The target is the bacterial HTH-type transcriptional repressor FabR.

Target sequence: MSNNIGIRAKQKEKTRRSLIEAAFSQLSAERSFTSLSLREVAREAGIAPTSFYRHFKDVDELGLTMVDESGLMLRQLMRQARQRIAKGGSVIRTSVATFMEFIGNNPNAFRLLLRERSGTSAEFRAAVAREIQHFIAELADYLEQESSMPRYFTEMQSEAMVTIVFSAGAEALDIDIEKRQKLEERLVLQLRMIAKGAYYWYRRDQETETPLQNNPDTKKKTHLKGDK

Starting binder: SREKKYLERQAEVLKKLAEDIPPSAGHLKEYFSKRLDELKEEIREGKISLEKAQAILVVLLMLIFFAIILSDAKNGKD

In silico complex, binder last:
């Protein structure tokens, strides 16, 4: 009795997974969750349409399940990356490799999520730009609170890093695997240059602001940058 | 509508993803949670076109991804 129940439950879960996989295989740059059909999903999974209802109430429930599954895969990917960093791995290299792994393993899901970013509508591009600028301001606030660098430097660092990561992400979707590997190497170097450059430039300004004399005339010219 | 339900669910998924932003960057986590709640309400009330809402969700996904990756930069060897 329980052995037969266990076998049926295992077979039901396998069929449910086949439906989810079939639905994901139908997504593309031109086809989204809203265009899925029960008949097409069932046909791709190799099952009768009536068997579909044993697993999902309708195609809408399947679509919502696919959204949830995509979220779980993203969270697992990010947790694995954080574990590698916690074990002493390079933060920048691990982060870039994880980003590129996400794009390489999730081209259709990732393309669906990004497809509207680069549309031809000036309104959508402006909405994208507004969201990015709000995030840059929040990231700059965070970096300013976590370091002694003034807002000018944290804002420049944040803008530069966000800009090149977005650019690299968009490029990665349209190039083959060999070019993605080279893009990864370029992105790692660029991010390191930005982080080191921001810190170096700030430290250089800080060193020139060290007061070595009490000449009142020089204080007006040298205090535009020094905040003490 | 079908698209409306999908967009609201995508916003919930992104809120869960933002929970993985490290505590050291809690300000960023709060930013995304508030922004996604606002977007969900705008979608529910019909105050934003569904096409524009989808574009914003894509942007927010990328920004959350970036926040998680770069917030940990302070804890690594780089």

All structures and binding effects described here are predicted by computation, not measured.

What does Y6→W + K52→Q do, where the binder's tyrosine touches target F33, T34, D60, G63 and L64, and its lysine touches target F124 and A127? Predicted binding is essentially unchanged, so the start remains the working design. Binder W6 trades target T34 for a hydrogen bond to the D60 backbone, and Q52 keeps only target F124. Gains and losses may cancel.

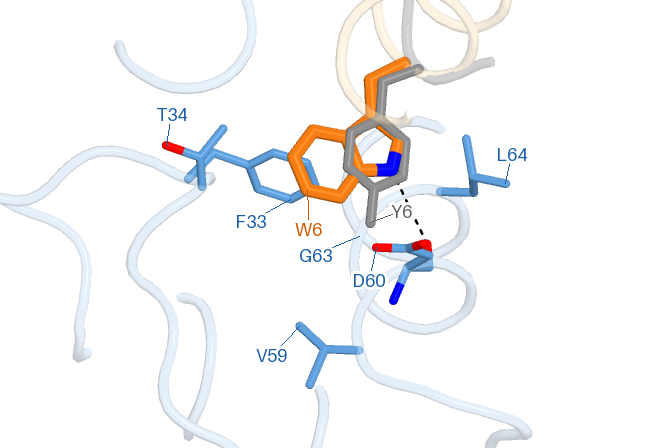
Y6→W beside target F33, D60 and L64, with the old side chain gray, the new one orange and target residues blue. In every panel, a dashed line is a polar contact in that particular model; the text follows the consensus of the predictions, so the two can differ.

What about Y31→R + I69→F, at sites against target H134 and E138, and M78 and S95, respectively? The pair is predicted to improve binding and is carried forward. Binder R31 keeps the same neighbors, while F69 also reaches target A81, R82, I85 and T98. The ring probably fills this pocket better, though neither mutation is tested alone.

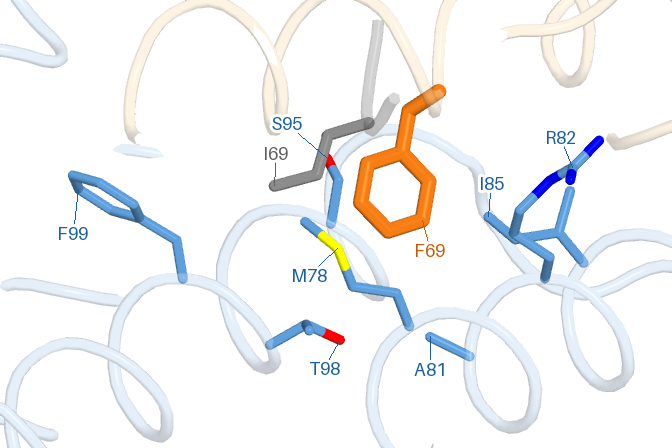
I69→F among target M78, A81, I85 and T98.

How does K52→V + V58→I fare, given that the lysine pairs with target E123 and the valine meets target A109, F110 and L113? Predicted binding stays about level, and neither is kept. Binder V52 touches target E123 without a salt bridge, and I58 loses target F110, suggesting that both details are dispensable.

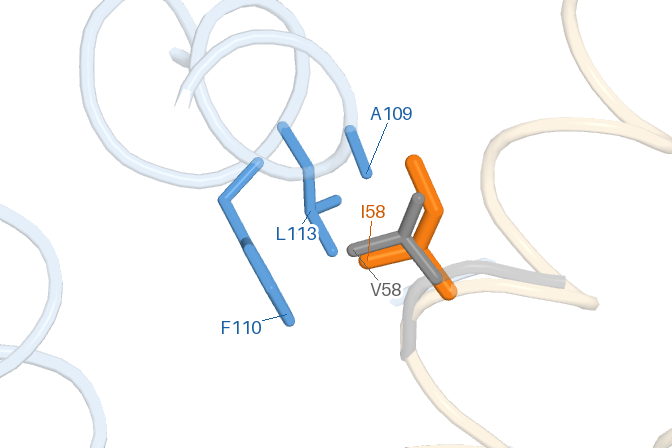
V58→I beside target A109, F110 and L113.

What follows from E3→Q + V13→F + F69→I + K77→H, whose old residues meet, in order, target T34, V67, the M78 pocket and the backbone of G89 and V91? Predicted binding is greatly reduced, and the mutant is dropped. Binder I69 retains only target M78 and S95, F13 moves to target G71, L74 and R75, and H77 makes no lasting contact. An underfilled pocket likely contributes.

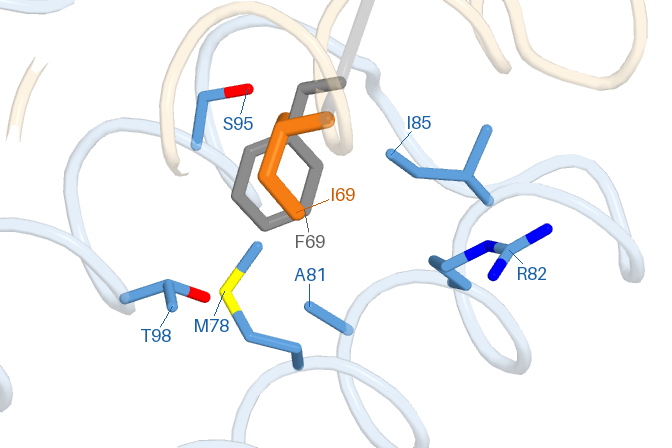
F69→I among target M78, A81, I85 and S95.

What happens with Y6→Q + L17→A + A25→L + R31→K, replacing residues that lie against the target around F33, L74, Y142 and E138, respectively? The set is predicted to impair binding severely and is discarded. Binder K31 forms a salt bridge with target E138, but Q6 keeps only target F33 and A17 just grazes target L74 and R75. Thinner packing along the binder's first helix is a plausible cause.

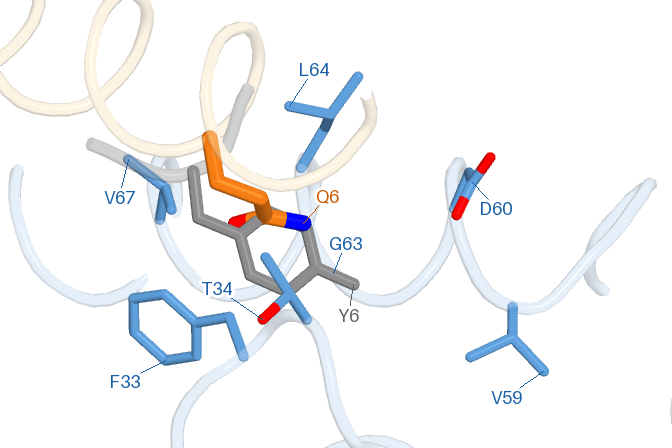
Y6→Q near target F33, T34 and L64.

How does H27→R + R31→Y + M62→I + D72→L compare? Beforehand, the histidine and arginine contact target E138, the methionine sits among target F99, F110 and F166, and the aspartate pairs with target R82. Predicted binding is improved, and all four enter the working design. Binder R27 forms a salt bridge with target E138, the restored Y31 hydrogen-bonds to the target's F135 backbone, and L72 rests against target R82. Binder I62 keeps the same aromatic neighbors, which may suit its less flexible side chain, but credit cannot be assigned.

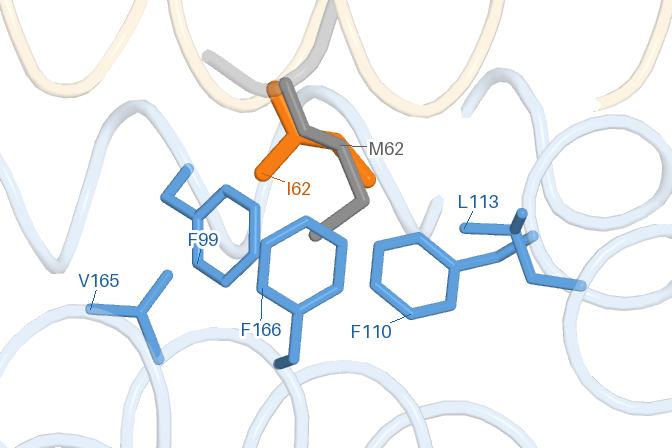
M62→I among target F99, F110 and F166.

What comes of Y6→N + K16→Q + D20→Q + F66→V? The tyrosine covers the target's F33 patch, the lysine brushes target R75, the aspartate pairs with target R75 and R82, and the phenylalanine meets target F135, L139, M161, V162 and V165. Predicted binding hardly moves, so the working design stands. Binder N6 retains most of its patch, while V66 keeps only target F135 and V165. Hydrogen bonds from the glutamines to target R75 and R82 may offset the lost salt bridges.

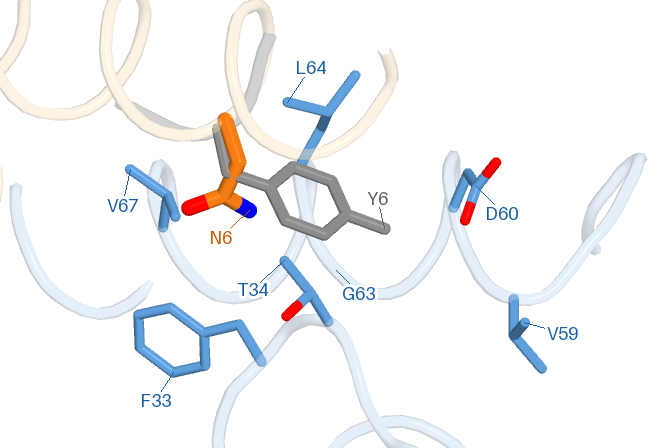
Y6→N near target F33, T34 and L64.

And F66→I + K74→M, changing that same phenylalanine and a lysine that touches target E146? This mutant is predicted to improve binding and becomes the working design. Binder I66 contacts target F135, V162 and V165, while M74 adds target Y142 and L143. Methionine plausibly suits this nonpolar surface better than lysine, and isoleucine may fit more easily than a ring. Either could be responsible.

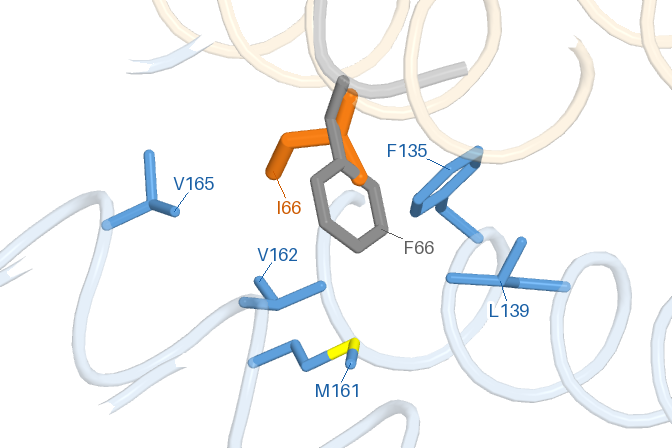
F66→I among target F135, V162 and V165.

What is the effect of Y6→E + A25→T + E51→R + A73→Q, at sites touching the target's F33 patch, Y142, F124 and V91, respectively? Predicted binding is sharply reduced, and nothing is retained. The binder shifts, with R51 pairing with target D60 and R2 losing that partner. Binder E6 lies near target D68, so repulsion between the acids may contribute.

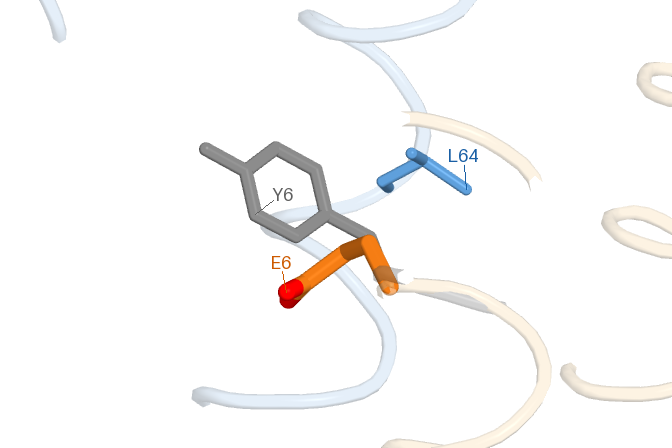
Y6→E near target L64, with the old binder laid onto the new pose.

Where does D20→L + A25→L + V59→I + I66→Y lead? The aspartate pairs with target R75 and R82, the alanine touches target Y142, the valine meets target L113, V128 and F166, and the isoleucine lies beside target V165. The combination is predicted to impair binding greatly and is set aside. Binder L20 forfeits the salt bridges, Y66 loses target V165, and L28 loses target L139 and Y142. Lost charge pairing and a bulky, polar ring in a nonpolar site are both possible causes.

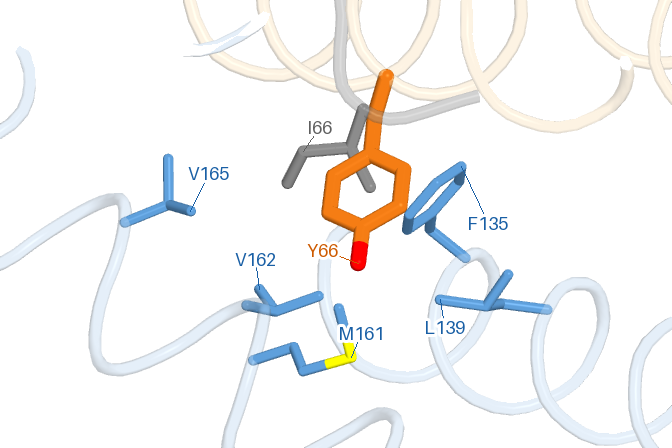
I66→Y among target F135, V162 and V165.

What does R35→V + F65→W bring, when the arginine pairs with target E131 and the phenylalanine touches target M78, T98, F99 and F102? Predicted binding is reduced, and the pair is dropped. Binder V35 scarcely reaches target E131, and W65 exchanges target T98 and F102 for S95 and V165. The missing salt bridge or the repositioned ring could explain this.

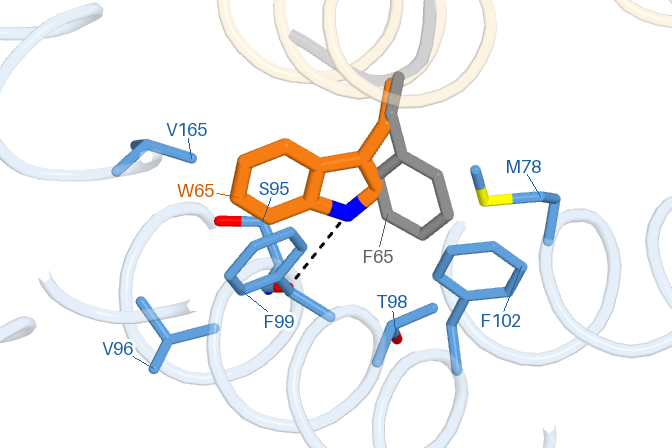
F65→W among target M78, S95, F99 and F102.

What about E19→L + F69→R, replacing a glutamate with no consistent target partner and the ring in the target's M78 pocket? Predicted binding is strongly reduced, and neither is kept. Binder L19 still has no partner, while R69 touches only target I92 and S95. Swapping a pocket-filling ring for a charge is the likelier cause.

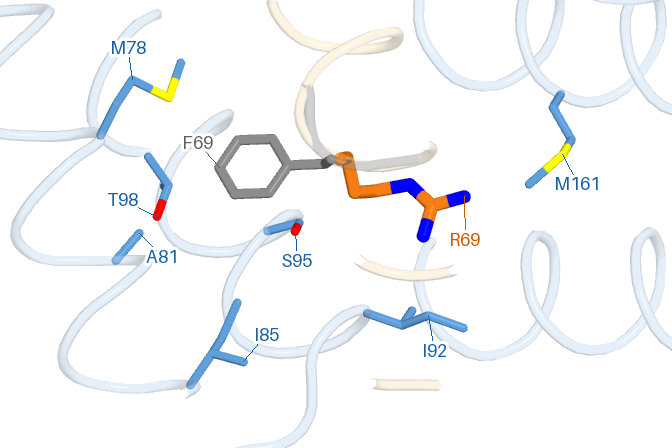
F69→R near target M78, I85, I92 and S95.

How does E3→Y + L28→H + F65→W + A73→D perform, at sites near target T34, L139, F102 and V91, respectively? It is predicted to impair binding and is not adopted. Binder Y3 keeps its neighbor, but H28 loses target L139, W65 again loses target T98 and F102, and D73 has no stable contact. Poorer nonpolar packing may outweigh a new hydrogen bond from H28 to target E138.

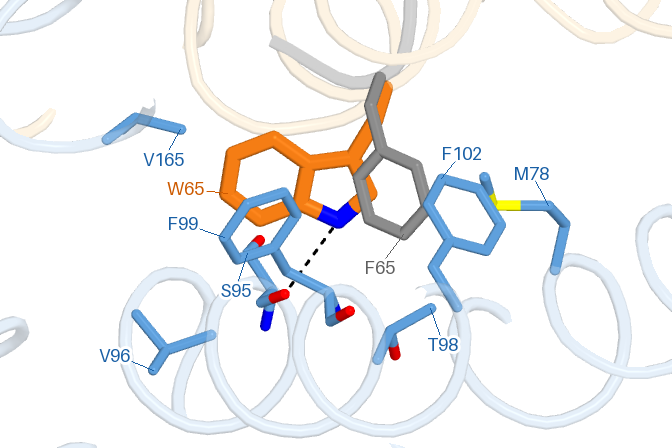
F65→W beside target M78, T98, F99 and V165.

What results from V59→I + L63→N, where both old residues touch target F166 and the leucine also meets target F135? Predicted binding is about the same, leaving the working design in place. Binder I59 adds target E131, and N63 keeps only target F135. The contacts do not explain why a polar residue is tolerated here.

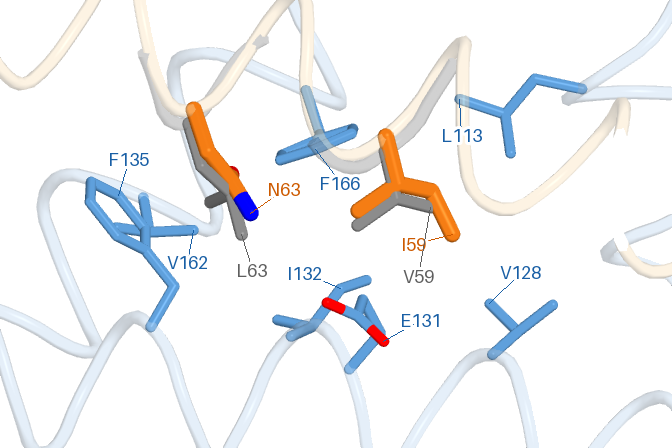
V59→I + L63→N near target L113, E131, F135 and F166.

How does K52→W + L63→F + M74→Y + K77→E turn out, at sites touching target E123, F135, Y142 and G88, respectively? Predicted binding is effectively unchanged, and the mutant is not kept. Binder F63 adds target E131 and I132, perhaps balancing the salt bridge lost at 52 and the lost contacts with target Y142 at 74 and G88 at 77.

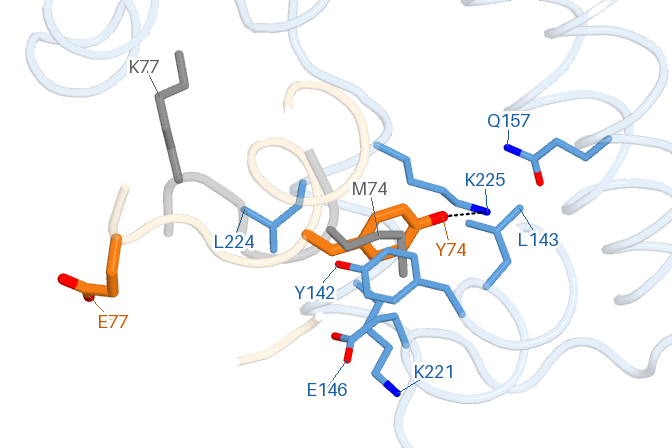
M74→Y + K77→E near target Y142, L143 and E146.

The best design of the series carries H27→R + M62→I + F66→I + I69→F + D72→L + K74→M. Its predicted binding is greatly improved over the start, and its interface is modelled with confidence.

Final binder: SREKKYLERQAEVLKKLAEDIPPSAGRLKEYFSKRLDELKEEIREGKISLEKAQAILVVLLILIFIAIFLSLAMNGKD

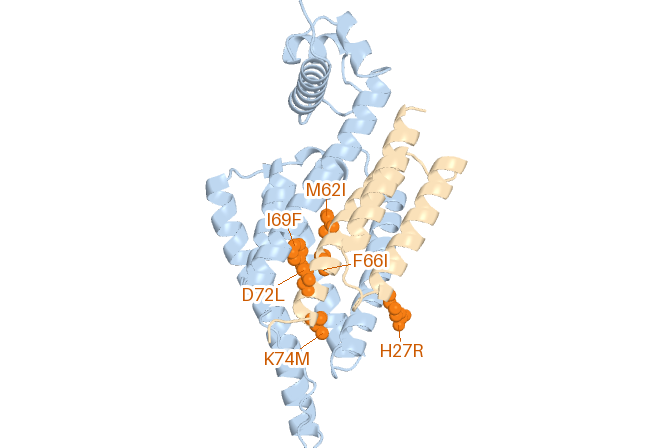
The final complex, with the target pale blue, the binder pale orange and side chains that differ from the start as orange spheres.

Against FabR, the predictions favor a binder whose third helix presents a well-fitted nonpolar face. The best-supported choice is phenylalanine at binder position 69, in the pocket of target M78, A81, I85 and T98. They also favor isoleucine at 62 and 66, phenylalanine at 65, and methionine at 74 against target Y142 and L143. Around this core, the favored design keeps leucines at 17 and 28, aspartate at 20 facing target R75 and R82, and arginine at 35 facing target E131. Binder positions 52 and 63 appear permissive, and 6 accepts tryptophan or asparagine.

The predictions disfavor isoleucine or arginine at binder position 69, tryptophan at 65, tyrosine at 66, glutamate at 6, and the larger residues tried in place of alanine at 25 and 73. Because every mutant combines several mutations, each of these preferences remains an inference.